The target is the bacterial medium/long-chain acyl-CoA thioesterase YigI.

Target sequence: MVKFQPTDLHFEARVRSSFEKQGVMATIGAHLIKVVPGEVEIEFPYSLSLSQQNGYIHAGVMTTVVDSACGYAAYTLMPVEAEVLTIEYKVNFMSPAVGEIFKGSGKVVKAGRNITVCAGDVIAVANGKEKVVATMLATMIAVRT

Starting minibinder sequence: GFELSEEEKESLKRIFLALYVDEQEAAEDGDFEFMAIIQEIIEDILRRFGLTEEDFDITEEDLEEFRRQQ

Predicted complex (target, then binder):
Amino acid sequence: MVKFQPTDLHFEARVRSSFEKQGVMATIGAHLIKVVPGEVEIEFPYSLSLSQQNGYIHAGVMTTVVDSACGYAAYTLMPVEAEVLTIEYKVNFMSPAVGEIFKGSGKVVKAGRNITVCAGDVIAVANGKEKVVATMLATMIAVRT
Amino acid sequence: GFELSEEEKESLKRIFLALYVDEQEAAEDGDFEFMAIIQEIIEDILRRFGLTEEDFDITEEDLEEFRRQQ
């Protein structure tokens, strides 16, 4: 298991403060369920308002959540003056998004001075069983103001 | 056109500076897997925009200045 050290001891407060400012997370009904150095998990419930035409959770909703989870995972390791931006990601949709609860999990794979590579999963929870329904590989950049 | 504006070139240059600095540090640390990941990102961006490294004139001096600002 890779253990990361945060640059700023107040990383959790920074992540939570940033998350609260994202109006899209309130629209989705998402909340943070794990914030540790190099790993963030975001959870949201199924809602018909988030579905695509066949009743599955929309790919865009899943992408929004897991991109944020990856970005915040990287952010936990960044200095207080930095902002995190996604420069690229690839998402593979593996299975229909069927479930009552969904989780976006973001984990740092490699962290450099400016570039952080993150891996993400979207996990559907149905009838007490978890299934990975999408995966992400994302590259984050630290930007200083 | 489809040519990059001066502002767009400057924005891309900053991204490439970050990528090259981290590539150099990964190589110095012996983290060749991370180095290779960064190289692939650089190459993909260049190909997708139809650019070469010569379009940005990034020098070792530019990289050292960028590091000092970090």

Every structure and outcome here reflects a computed view of the interface rather than a laboratory measurement.

## Design 1: Ala18 and Phe34

Putting leucine in place of Ala18 and lysine in place of Phe34 in the binder is predicted to hurt binding severely. In the parent sequence, Ala18 of helix 1 fits against target Asn114 and Ile141, while Phe34 of helix 2 covers target Lys110, Ala111, Gly112, Ile115 and Val117. The variant cannot be placed reliably. Leucine may crowd a tight space, and lysine may be repelled by target Lys110. Neither edit is kept.

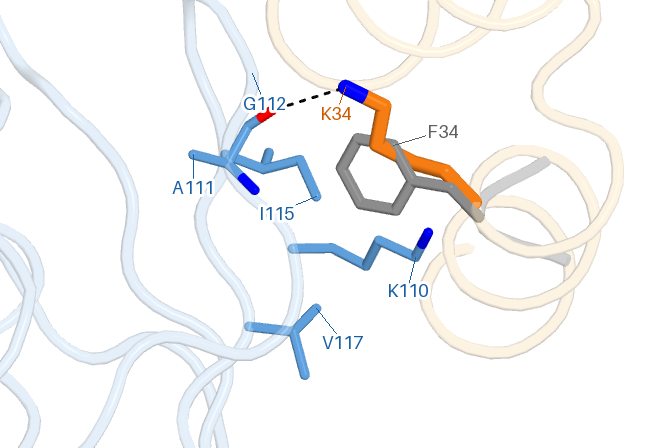
Lysine (orange, new) in place of binder Phe34 (gray, old), with target Lys110, Ala111, Gly112, Ile115 and Val117 in blue. Here and below, any dashes link polar atoms that lie close in one sampled model; the text counts only contacts that most of the models share.

## Design 2: Glu23 and Asp44

With glutamine in place of Glu23 and arginine in place of Asp44, predicted affinity is higher than for the parent sequence. Asp44, on helix 2, holds a negative charge near target Glu88; arginine turns that repulsion into a salt bridge, the likeliest source of the gain. Position 23 makes no lasting contact either way, while binder Glu33 gains packing and a salt bridge with target Lys110. Both edits enter the parent sequence.

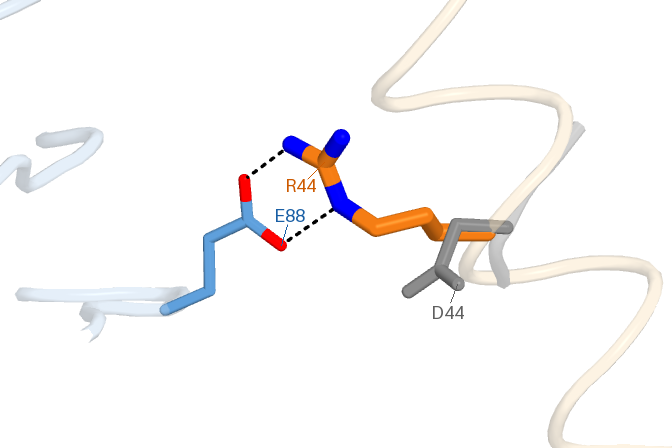
Arginine in place of binder Asp44, with target Glu88.

## Design 3: Ile15, Asp31 and Gln70

With proline in place of both Ile15 and Asp31, and isoleucine in place of Gln70, the interface is expected to become much weaker. In the parent sequence, Ile15 touches target Ile87, loop residue Asp31 pairs with target Lys110, and Gln70 rests on target Arg113 and hydrogen-bonds to Asn114. No dependable complex emerges, perhaps partly because proline disrupts helix 1. The edits are dropped.

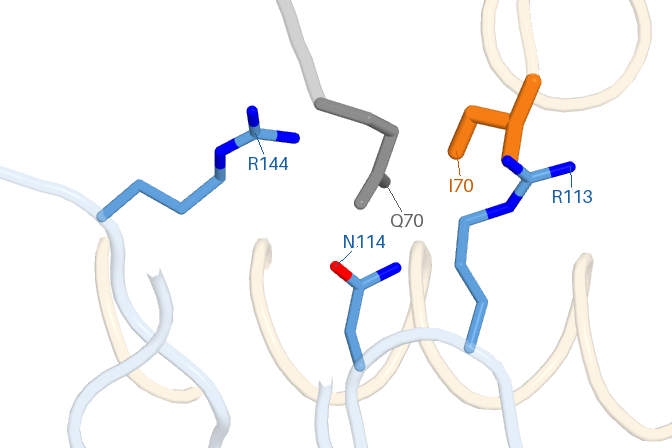
Isoleucine in place of binder Gln70, overlaid on the earlier design's pose, with target Arg113, Asn114 and Arg144.

## Design 4: Glu25 and Phe34

The variant with glutamine in place of Glu25 and aspartate in place of Phe34 shows far poorer predicted binding. Glutamine removes the charge that pairs helix 1 with target Arg113, and aspartate offers a small carboxylate where a ring covered the target around Ala111 and Gly112. Either loss could explain why the binder finds no convincing position. The parent sequence stands.

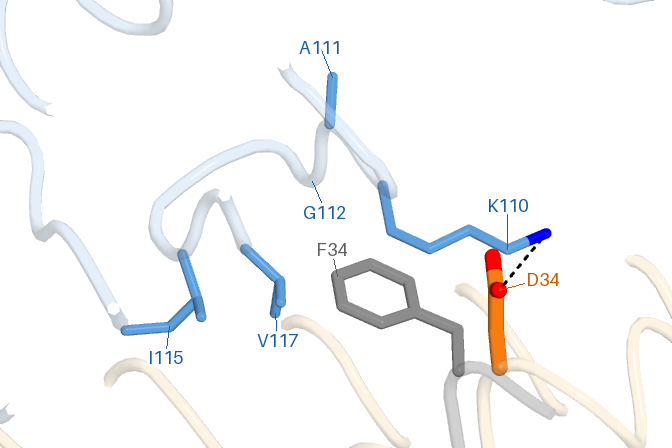
Aspartate in place of binder Phe34, with target Lys110, Ala111, Gly112, Ile115 and Val117.

## Design 5: Val21, Glu25 and Ile41

Introducing glutamate in place of Val21, aspartate in place of Glu25 and threonine in place of Ile41 is predicted to hurt binding. Where valine only grazes the target, Glu21 forms a salt bridge to target Arg113 and a hydrogen bond to Asn114; binder Asp25 preserves the existing salt bridge. On helix 2, however, Thr41 trades packing against target Glu88 and Thr139 for a hydrogen bond to Glu88, and binder Glu33 and Gln70 lose contacts. The new polar bonds apparently do not repay these losses, and the edits are discarded.

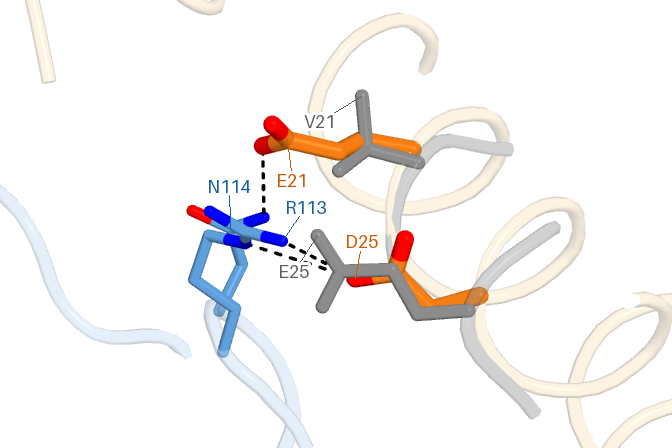
Glutamate in place of binder Val21 and aspartate in place of Glu25, with target Arg113 and Asn114.

## Design 6: Asp22 and Gln70

With asparagine in place of Asp22 and aspartate in place of Gln70, computed affinity is lower. Asp22, on helix 1, hydrogen-bonds to the target backbone at Arg113, Asn114 and Ile115, and to the Asn114 side chain. Asparagine keeps these bonds but stops packing against target Gly112 and Arg113, while position 70 retains its contacts. A carboxylate may suit the backbone amides better than a neutral group does, although neither edit is tested alone. Both are dropped.

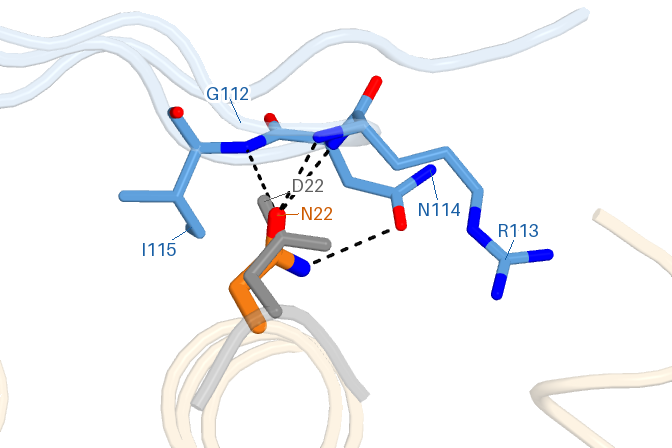
Asparagine in place of binder Asp22, with target Gly112, Arg113, Asn114 and Ile115.

## Design 7: Arg14, Glu25, Ile38 and Arg47

With tyrosine in place of Arg14, aspartate in place of Glu25, leucine in place of Ile38 and lysine in place of Arg47, the interface is expected to become stronger. Previously unengaged positions now reach the target: Tyr14 on helix 1 meets target Ile141, and Leu38 on helix 2 meets target Ile115, as does binder Ala18. Asp25 still pairs with target Arg113, and binder Lys47 makes no persistent contact. Fuller burial of the target's isoleucines plausibly explains the gain. All four edits join the parent sequence.

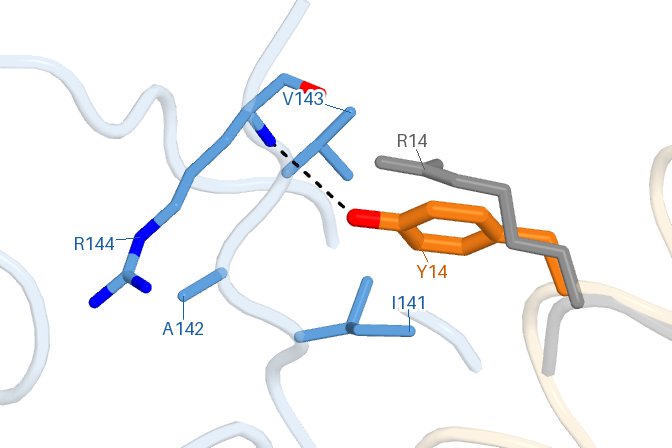
Tyrosine in place of binder Arg14, with target Ile141, Ala142, Val143 and Arg144.

## Design 8: Ile15, Asp25 and Phe34

The variant with leucine in place of Ile15, arginine in place of Asp25 and leucine in place of Phe34 shows much poorer modelled binding. Leu15 still touches target Ile87, but Arg25 confronts target Arg113 with a like charge where there was a salt bridge. Leu34 reaches target Lys110 but not Ala111 or Gly112, suggesting that hydrophobicity alone cannot replace a broad ring. No edit is retained.

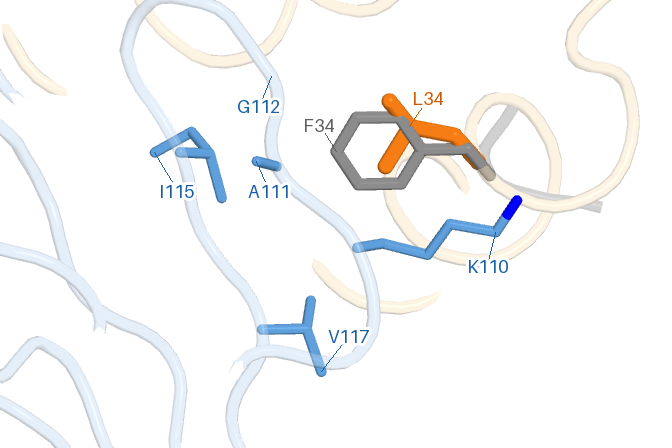
Leucine in place of binder Phe34, with target Lys110, Ala111, Gly112, Ile115 and Val117.

## Design 9: Tyr14, Leu19, Glu33 and Arg44

Putting phenylalanine in place of both Tyr14 and Leu19, threonine in place of Glu33 and asparagine in place of Arg44 is predicted to hurt binding. Phe14 stays on target Ile141, and Phe19 extends its position's reach from target Ile115 to Ile87 and Thr139. Yet the helix 2 edits remove salt bridges to target Lys110 and Glu88, and binder Asp25 releases target Arg113. Lost charge pairing seems to outweigh added packing, and the parent sequence is unchanged.

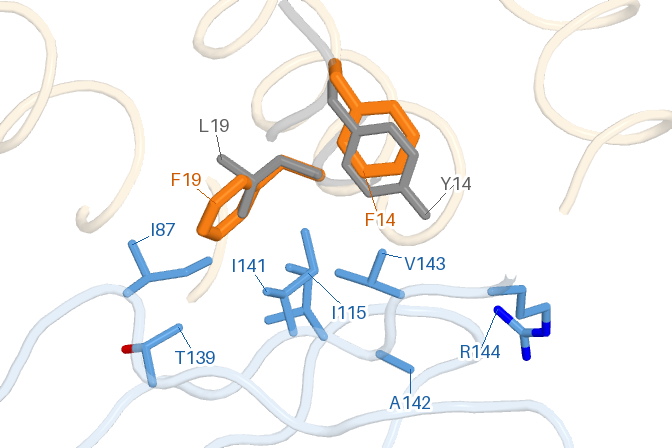
Phenylalanine in place of binder Tyr14 and Leu19, with target Ile87, Ile115, Thr139 and Ile141 through Arg144.

## Design 10: Tyr14, Asp31 and Phe66

With isoleucine in place of Tyr14, tyrosine in place of Asp31 and leucine in place of Phe66, predicted affinity is far lower. The edits remove the ring on target Ile141, an acid paired with target Lys110, and a helix 3 ring that only brushes target Asn114. The first two losses seem likelier to matter, but the variant's placement is too uncertain to tell. The edits are set aside.

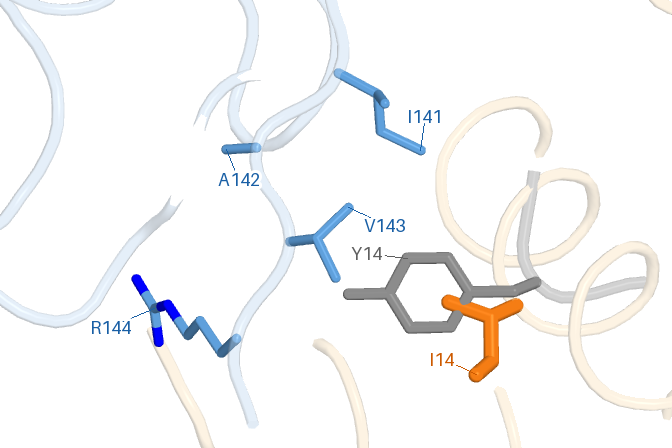
Isoleucine in place of binder Tyr14, with target Ile141, Ala142, Val143 and Arg144.

## Design 11: Tyr14, Leu19 and Phe34

With glycine in place of Tyr14, methionine in place of Leu19 and glutamine in place of Phe34, the interface is expected to become much weaker. Met19 maintains contact with target Ile115, but Gly14 gives up target Ile141, and Gln34 holds only target Lys110. Binder Ile15 and Ala18 also lose packing. Thinner nonpolar coverage is a likely cause, and glycine may loosen helix 1 as well. The parent sequence stays.

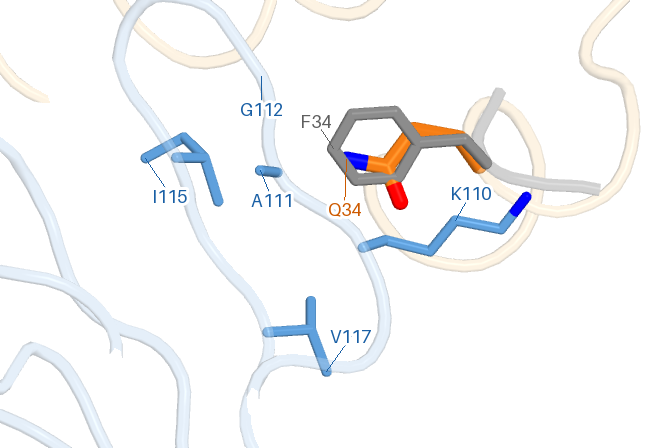
Glutamine in place of binder Phe34, with target Lys110, Ala111, Gly112, Ile115 and Val117.

## Design 12: Tyr14, Ala18 and Leu38

The variant with valine in place of both Tyr14 and Leu38, and aspartate in place of Ala18, shows far poorer predicted binding. The original residues together cover target Ile115 and Ile141, and without them no credible bound arrangement appears. The valines may be too short, while aspartate would press a charge against nonpolar surface. None is carried forward.

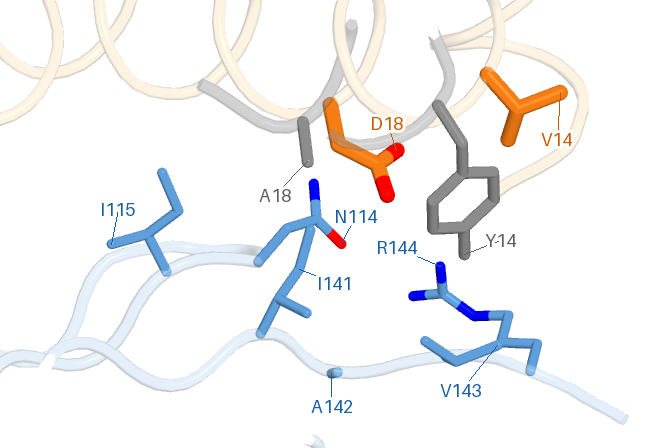
Aspartate in place of binder Ala18 and valine in place of Tyr14, with target Asn114, Ile115 and Ile141 through Arg144.

## Design 13: Asp22 and the C-terminal end

Introducing valine in place of Asp22, glutamine in place of Arg67, lysine in place of Gln69 and tyrosine in place of Gln70 is predicted to hurt binding greatly. In the parent sequence, Arg67 sits near the like charge of target Arg113, Gln69 is unengaged, and Gln70 lies against target Arg113 and Arg144. The variant has no well-defined position on the target. Valine's inability to make Asp22's hydrogen bonds is a plausible cause, though not an isolated one. The edits are dropped.

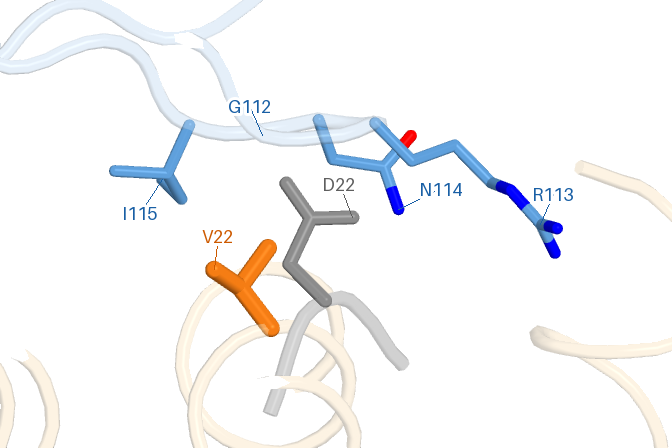
Valine in place of binder Asp22, with target Gly112, Arg113, Asn114 and Ile115.

## Design 14: Arg44, Gln69 and Gln70

With tyrosine in place of Arg44, lysine in place of Gln69 and leucine in place of Gln70, computed affinity is much lower. Leu70 lies against target Arg113, Asn114 and Arg144, and binder Lys69 skims the last of these. Tyr44, however, forfeits the salt bridge to target Glu88, and binder Glu33 loses packing against target Lys110. As in design 9, the missing bridge is a reasonable suspect. The parent sequence stands.

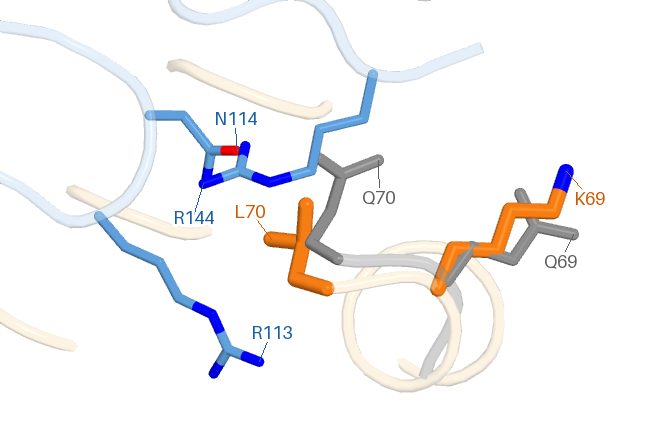
Leucine in place of binder Gln70 and lysine in place of Gln69, with target Arg113, Asn114 and Arg144.

## Design 15: Glu8, Lys13 and Asp57

With glutamine in place of Glu8, arginine in place of Lys13 and glycine in place of Asp57, the interface is expected to become stronger. The first two positions lie on helix 1 and the third in a loop. None consistently touches the target before or after, so the contacts do not explain the gain. All three edits enter the parent sequence.

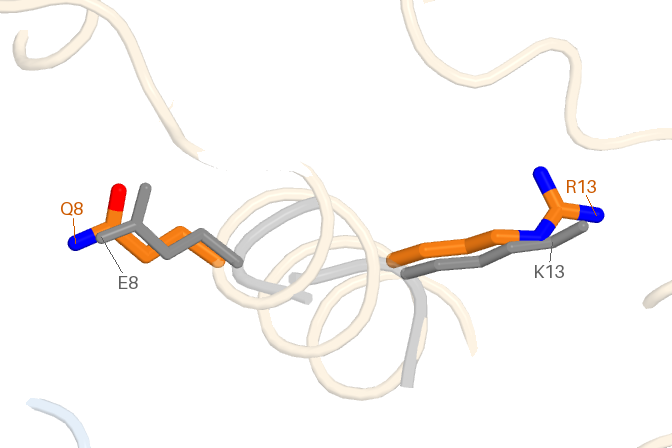
Glutamine in place of binder Glu8 and arginine in place of Lys13, with no target residue near enough to draw.

## Design 16: Phe2, Met35, Ile42 and Phe56

The variant with valine in place of Phe2, leucine in place of both Met35 and Phe56, and alanine in place of Ile42 shows essentially unchanged predicted binding. These loop and helix 2 positions make no lasting target contact in either form. Elsewhere, binder Tyr14 gains target Val143, and Gln70 shifts its hydrogen bond from target Arg144 to Asn114. The edits are not adopted.

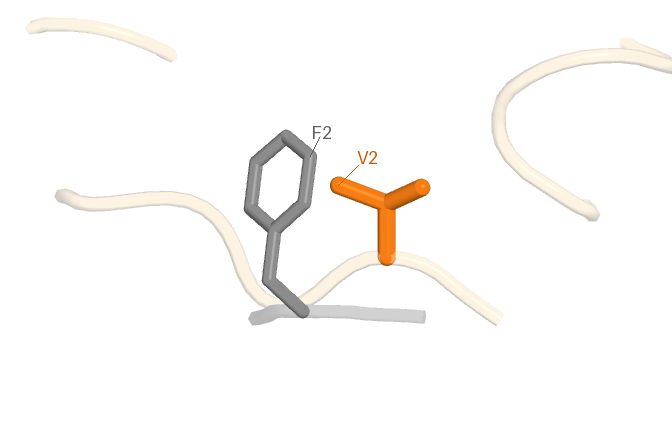
Valine in place of binder Phe2, with the old binder overlaid on the new pose and no target residue near enough to draw.

## What the target favors

Design 15 is the best overall, combining its own edits with those of designs 2 and 7. Its interface is confidently modelled, and its predicted binding is far better than the starting binder's.

Final sequence: GFELSEEQKESLRYIFLALYVDQQDAAEDGDFEFMAILQEIIERILKRFGLTEEDFGITEEDLEEFRRQQ

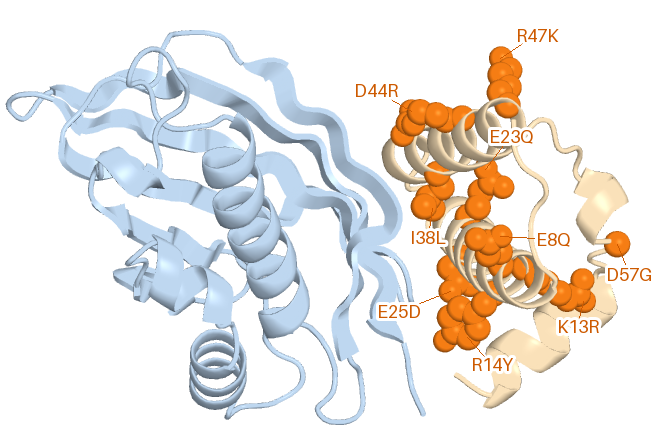
The whole final complex, with the target pale blue, the binder pale orange and side chains that differ from the start as orange spheres.

Because edits always come in groups, preferences at single positions are inferences. The predictions favor aspartate at binder position 22, hydrogen-bonded to the target backbone from Arg113 to Ile115, and phenylalanine at 34, spread over target Lys110 to Gly112. They also favor nonpolar cover for target Ile87, Ile115, Thr139 and Ile141, supplied by the binder's aromatic Tyr14, small Ala18, and aliphatic Ile15, Leu19, Leu38 and Ile41.

Around this core, the predictions favor complementary charges: arginine at 44 for target Glu88, and acids at 31 and 33 for target Lys110. An acid at 25 suits target Arg113, although that bridge is not a steady feature of the final model, and binder Gln70 adds a hydrogen bond to target Arg144. The changes to avoid, on this computed evidence, are losing the rings at 14 and 34, neutralizing Asp22, adding bulk or charge at 18, putting proline or glycine into helix 1, and breaking or reversing the charge pairs.